# Nanobody mutations against an Asp23/Gls24 family envelope stress response protein

A helical aspartate stands out on the target, an Asp23/Gls24 family envelope stress response protein from Mycoplasmatota: two arginines and a histidine of the starting nanobody converge on it. All structures and outcomes here are computed rather than measured, and real binding may differ.

Target sequence: MNWINVSYNSNQTYIVQESALLNAIELVISSAKNVIKSSVPKLEIDPDHSNLNILIEIKLKNITKEHDPYSIVKDLTFDIEESVRALIDKKPKNVQVILLDIY

Starting nanobody: QVQLVESGGALVQPGGSLRLSCAASGFIYGPSETNWYRQAPGKEREWVAGIHFRVDSIWYEDSVEGRFTISRDDARNTVYLQMNSLKPEDTAVYYCAARVRIRPGVGVDYWGQGTQVTVSS

Folding the sequences together gives this model.
């Protein structure tokens, strides 16, 4: 299981395990209305353990005229970025959301 | 504490215009989106129009597109629904609803009391 080294303030450090990042991301996805997770989120942690790229695959469910799929996906991306930032004290390098289907 | 208040409903002739207001107060963070709904007598509540603030998206139900325009005044924490070319079938109680994010991925919906719009010949 991989990890991120976090340096914050001048001389403070801590470690965030990959499982903690995964749990935080999955909580955001499971809380999002009209979103179904299609696979386990993929985290690519840098070799120097400083940051990561995130890939998630989703479907949208129960979409009606009152929903804007564009807004749903962009909101999810923002929420994932915020959740990860709370743990590692910086934005992830990249959050990619693959929309597989709308039904 | 958190409150949405609609105003601007009135009696108007077909072809007329009205501007509805949805004023928000008591929010620590502004809402992430606001939607207008309407409910005519004996009918189910239906969605009319929405605005998403974080992604700057505005969208409308087909029957009102081109006639209704949603806009906002951030200084007054107010969303407007400009309704033009009103028809008798637009007669309804109009409600605004705001979604406020309380944490990533989690939102709470707040509703106003409604304002009556009557379009009669």

Numbering is sequential along each chain and follows no antibody scheme. The aspartate is target D75, which shares its helix with Y70, S71, F78 and D79. The site also includes the target's K65–D68 loop and its stretch from L27 to A32. Each trial modifies the current lead, the best design up to that point.

## H52N

Binder H52, in CDR2, rests against target S71 and D75. Compared with the starting design, the predicted binding outcome for H52N is a gain.

The asparagine stays against S71 and forms a hydrogen bond to D75. Its amide is a good donor for a carboxylate, which probably explains the benefit. This variant becomes the current lead.

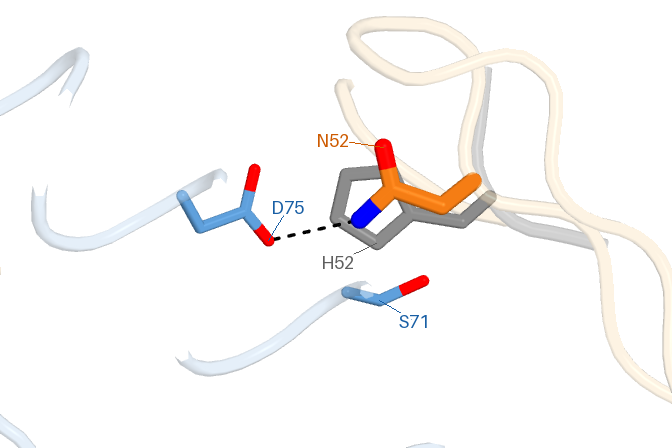
H52N with target S71 and D75, showing the old side chain in gray, the new one in orange and target residues in blue. Each close-up shows one of several predicted models, with close polar atoms joined by dashes; the discussion ignores those that don't recur across predictions.

## G30R

Binder G30, in CDR1, has no consistent contact with the target. The G30R variant comes out about level in predicted affinity.

The arginine finds no lasting partner either, so this position seems to lie outside the interface. The current lead keeps glycine.

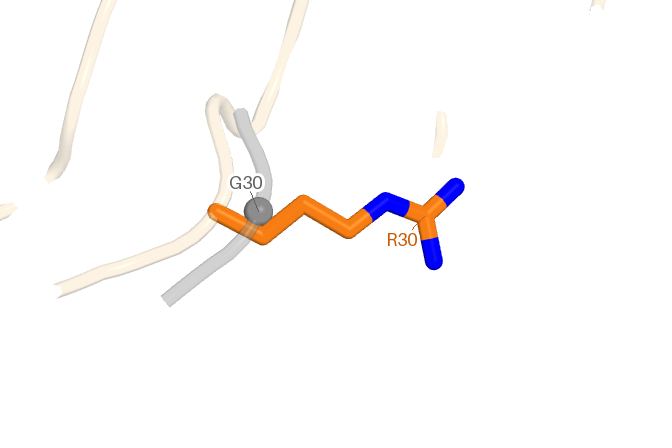
G30R, with no target residue near enough to draw.

## R101Y

Binder R101, in CDR3, forms salt bridges with target D75 and D79. With R101Y, the binder's modelled grip loosens sharply.

The variant cannot be placed reliably on the target, so its contacts are unknown. Losing a positive charge beside two carboxylates is a plausible cause. Arginine stays.

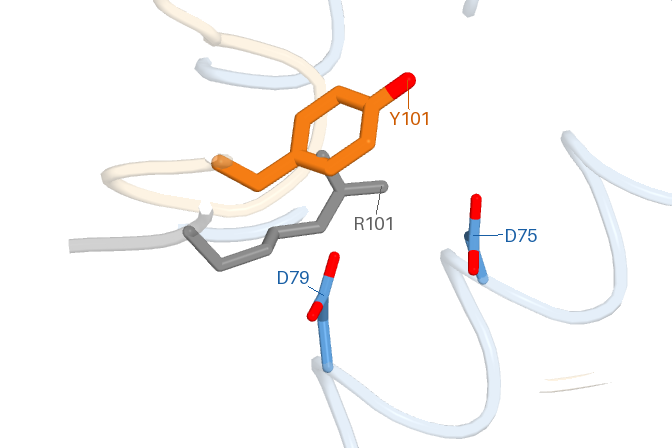
R101Y overlaid on the current lead's pose, with target D75 and D79.

## R101K

This trial puts lysine in place of the same arginine, the partner of target D75 and D79. R101K has a roughly neutral influence on predicted binding.

Lysine makes both salt bridges, although binder R54 loses its hydrogen bond to the D75 backbone. Charge appears to matter more here than the shape of the group carrying it. The current lead is unchanged.

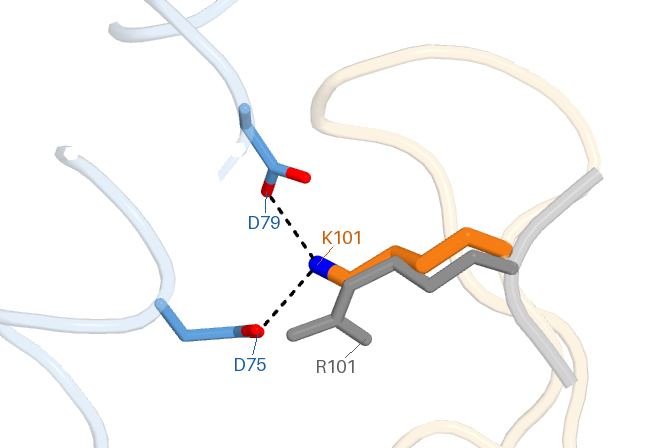
R101K with target D75 and D79.

## R54Y

Binder R54, in CDR2, pairs with the charges of target D75 and D79, lies against D75 and F78, and hydrogen-bonds to the D75 backbone. Against the current lead, R54Y is a loss for predicted binding.

Tyrosine preserves the packing but none of those polar bonds. Binder Y37 and R99 pick up contacts, while R101 loses its bridge to target D75 and P104 leaves target E82 and S83. Packing alone apparently cannot replace a cation on this acidic surface, and the mutation is dropped.

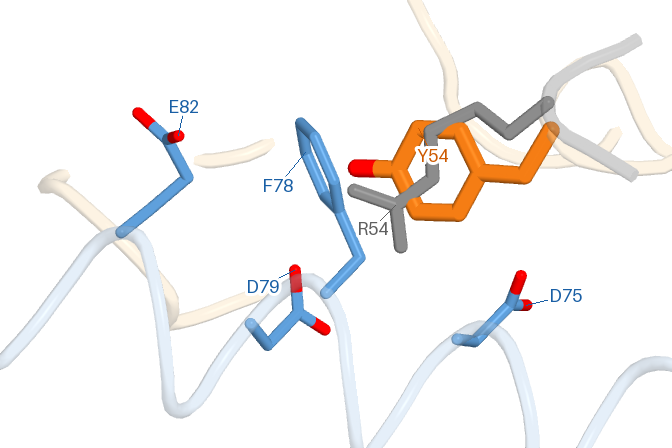
R54Y with target D75, F78, D79 and E82.

## N52S

Binder N52 touches target S71 and hydrogen-bonds to D75. The N52S variant has lower predicted affinity.

Serine only grazes S71 and makes no bond to D75, and binder R54 loses its bond to the D75 backbone. The hydroxyl probably lacks the reach of the amide. Asparagine stays.

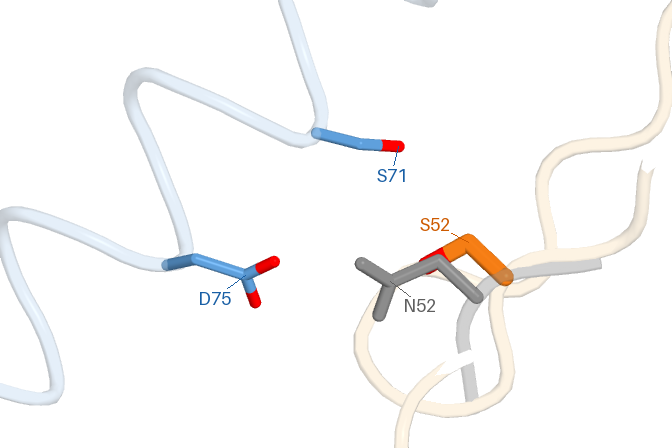
N52S with target S71 and D75.

## N52P

Proline now replaces the asparagine that meets target S71 and D75. The binder's computed hold on the target becomes far weaker.

No dependable bound arrangement emerges. Proline cannot donate a hydrogen bond and restricts the backbone, so it may both remove the D75 bond and distort CDR2. It is not carried forward.

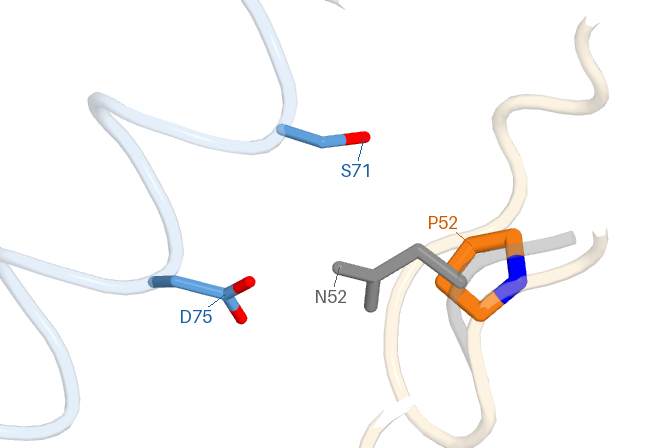
N52P overlaid on the current lead's pose, with target S71 and D75.

## P104Q

In the current lead, P104 of CDR3 sits against target D79, E82 and S83. P104Q is predicted to disfavor binding.

Glutamine touches only D79, and binder R54 loses its bond to the target backbone. The compact proline ring likely fits the helix surface better and may also steady the loop. Proline is retained.

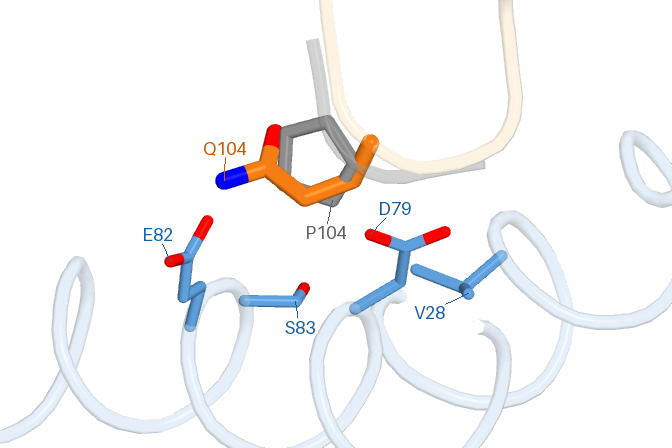
P104Q with target V28, D79, E82 and S83.

## G105L

Binder G105, in CDR3, hydrogen-bonds through its backbone to target D79. Relative to the current lead, G105L is expected to cost binding strength.

Leucine reaches target L27 and V28, but the backbone bond is gone. Its bulk may push the loop away from D79, at a cost the new hydrophobic contacts do not repay. The mutation is set aside.

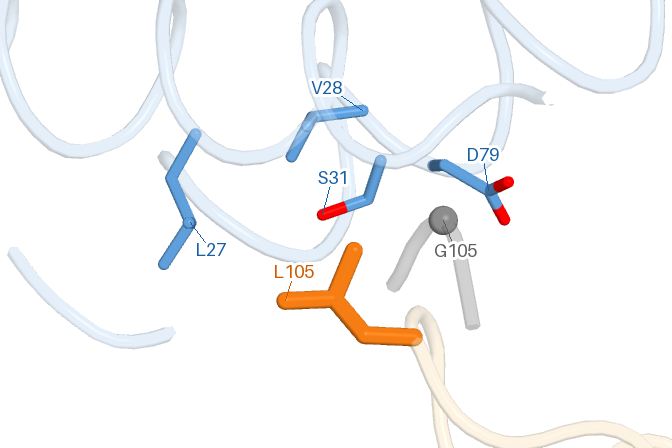
G105L with target L27, V28, S31 and D79.

## S57T

Binder S57, in CDR2, hydrogen-bonds to target D68. The S57T variant is near parity in predicted affinity.

Threonine keeps that bond, adds one to target S71 and touches Y70. The contacts do not explain why these additions bring no benefit. The current lead stays as it is.

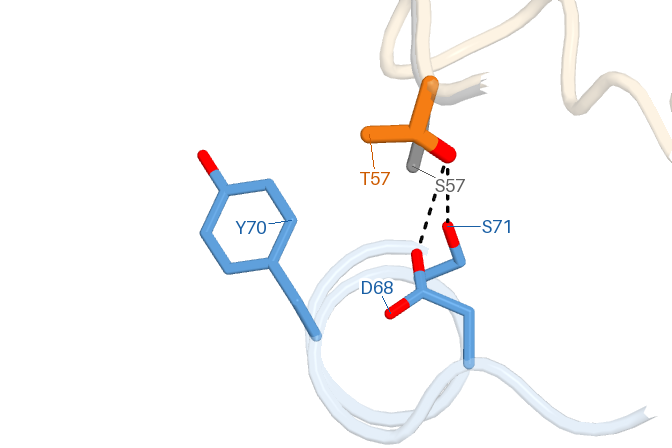
S57T with target D68, Y70 and S71.

## G105A

This mutation adds a methyl group to binder G105, whose only contact is its backbone bond to target D79. The binder's modelled grip tightens.

Alanine keeps the bond and nestles against target V28, S31, A32 and D79. Binder S57 also gains contact with target Y70 and a hydrogen bond to S71. A methyl seems small enough to fill the space without displacing the backbone as leucine may. The current lead now carries H52N and G105A.

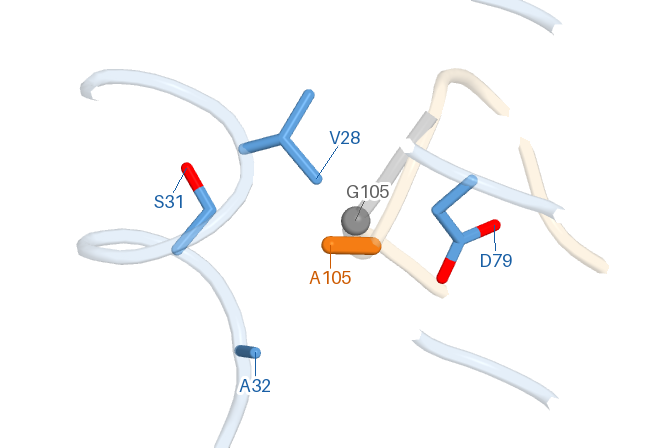
G105A with target V28, S31, A32 and D79.

## W59S

Binder W59, in CDR2, lies along target E66, H67 and D68 and hydrogen-bonds to the E66 backbone. W59S works against binding in the prediction.

Serine bonds to the backbone of target K65 instead, and the packing disappears. Binder Y37 and E65 gain polar contacts, but N52, V55 and S57 each lose an interaction. The broad indole probably seats CDR2 against the target loop. Tryptophan stays.

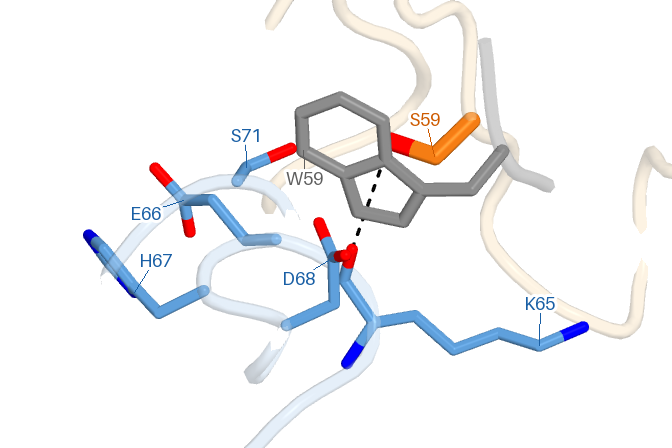
W59S with target K65, E66, H67, D68 and S71.

## S57R

Binder S57 now hydrogen-bonds to target D68 and S71 and touches Y70. With the current lead as the reference, the computed binding outcome for S57R is a gain.

Arginine trades the hydrogen bonds for a salt bridge with D68 and remains against Y70, though binder V55 loses touch with that ring. The charge pairing likely outweighs what is given up. S57R joins the current lead.

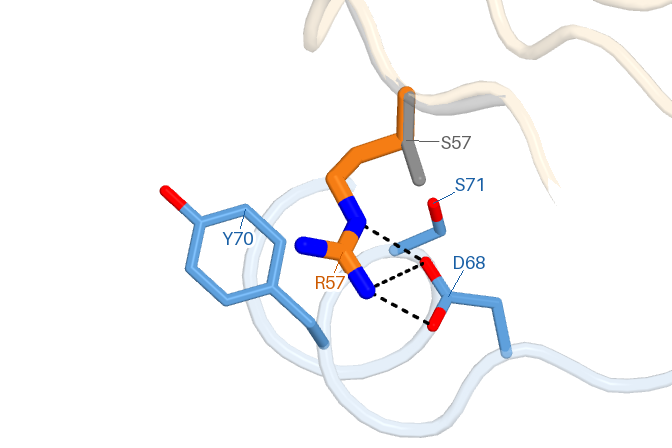
S57R with target D68, Y70 and S71.

## W59S alongside R57

With R57 in place, binder W59 still covers target E66, H67 and D68 and bonds to the E66 backbone. Here the W59S variant shows a large drop in predicted affinity.

Serine makes no lasting contact. Binder V55 regains target Y70, while binder A105 loses target A32. The nearby salt bridge apparently cannot stand in for the indole, and the mutation is discarded.

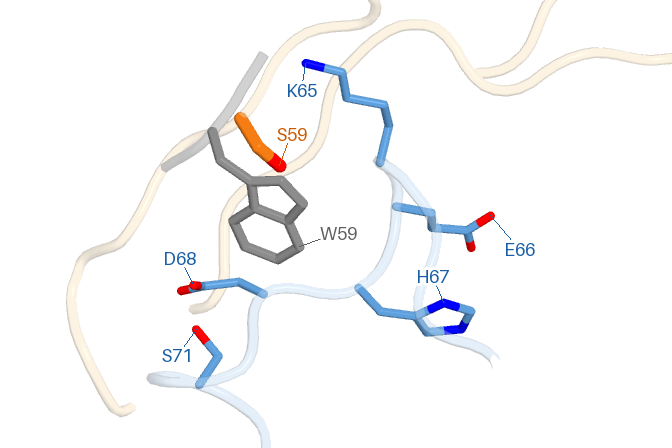
W59S in the R57 background, with target K65, E66, H67, D68 and S71.

## R57Q

Binder R57 pairs with target D68 and leans on Y70. Changing it to glutamine loosens the binder's predicted hold.

Glutamine keeps the Y70 contact but cannot form the salt bridge, which suggests that arginine's advantage comes from charge more than length. The current lead keeps R57.

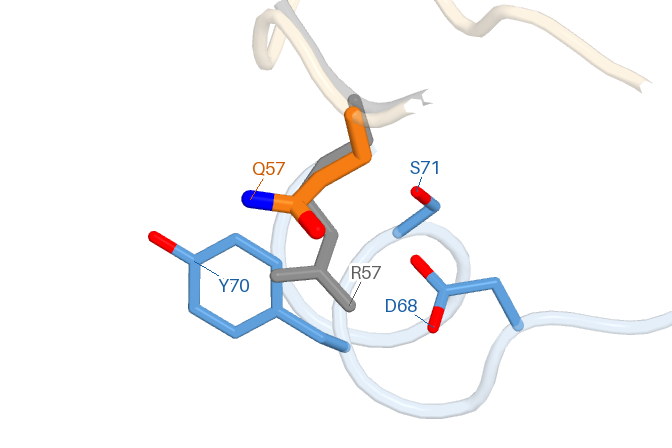
R57Q with target D68, Y70 and S71.

## R101Y alongside R57 and A105

In the current lead, R101 rests on target D75 and bridges to both D75 and D79. R101Y is expected to disfavor binding in this background.

Tyrosine only brushes the two aspartates, and binder V55 loses contact with target F78. The missing charge is again the likely cause. The penalty is smaller than before, perhaps because the rest of the interface now offers more support. Arginine is retained.

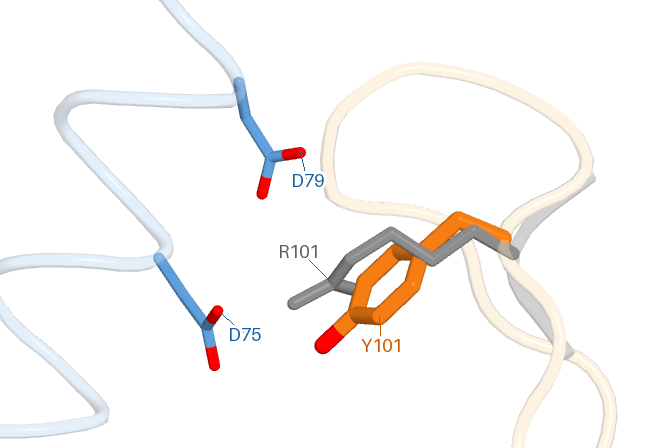
R101Y in the R57 and A105 background, with target D75 and D79.

## H52N, S57R and G105A together

The best design of the series carries these three mutations. Its predicted binding is far better than that of the starting nanobody, although confidence in the modelled interface is only moderate.

Final nanobody: QVQLVESGGALVQPGGSLRLSCAASGFIYGPSETNWYRQAPGKEREWVAGINFRVDRIWYEDSVEGRFTISRDDARNTVYLQMNSLKPEDTAVYYCAARVRIRPAVGVDYWGQGTQVTVSS

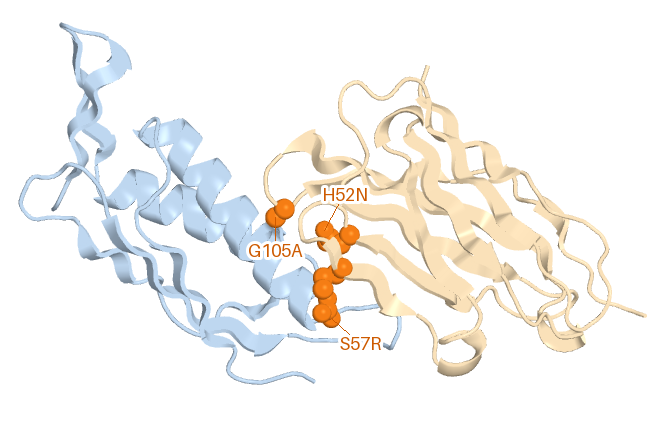
The whole final complex, with the target in pale blue, the binder in pale orange and the side chains that differ from the start as orange spheres.

## What this target wants from a binder

The predictions favor positive charge facing the target's aspartates: arginine at binder position 54 and arginine or lysine at 101 for D75 and D79, and arginine at 57 for D68. At binder position 52 they favor asparagine, which can reach target D75 with a hydrogen bond.

Around these polar contacts, side chain size appears to matter. The preferred binder residues are a broad tryptophan at 59 against the target's E66–D68 loop segment, a compact proline at 104 against the helix, and a small alanine at 105 that adds packing while keeping the backbone bond to target D79. Binder W47, V55 and E61 also contact the target, but no trial tests them.

The predictions argue against tyrosine at binder position 54 or 101, serine or proline at 52, glutamine at 57 or 104, serine at 59, and a side chain as bulky as leucine at 105. Added charge with no partner, as at position 30, brings no expected benefit.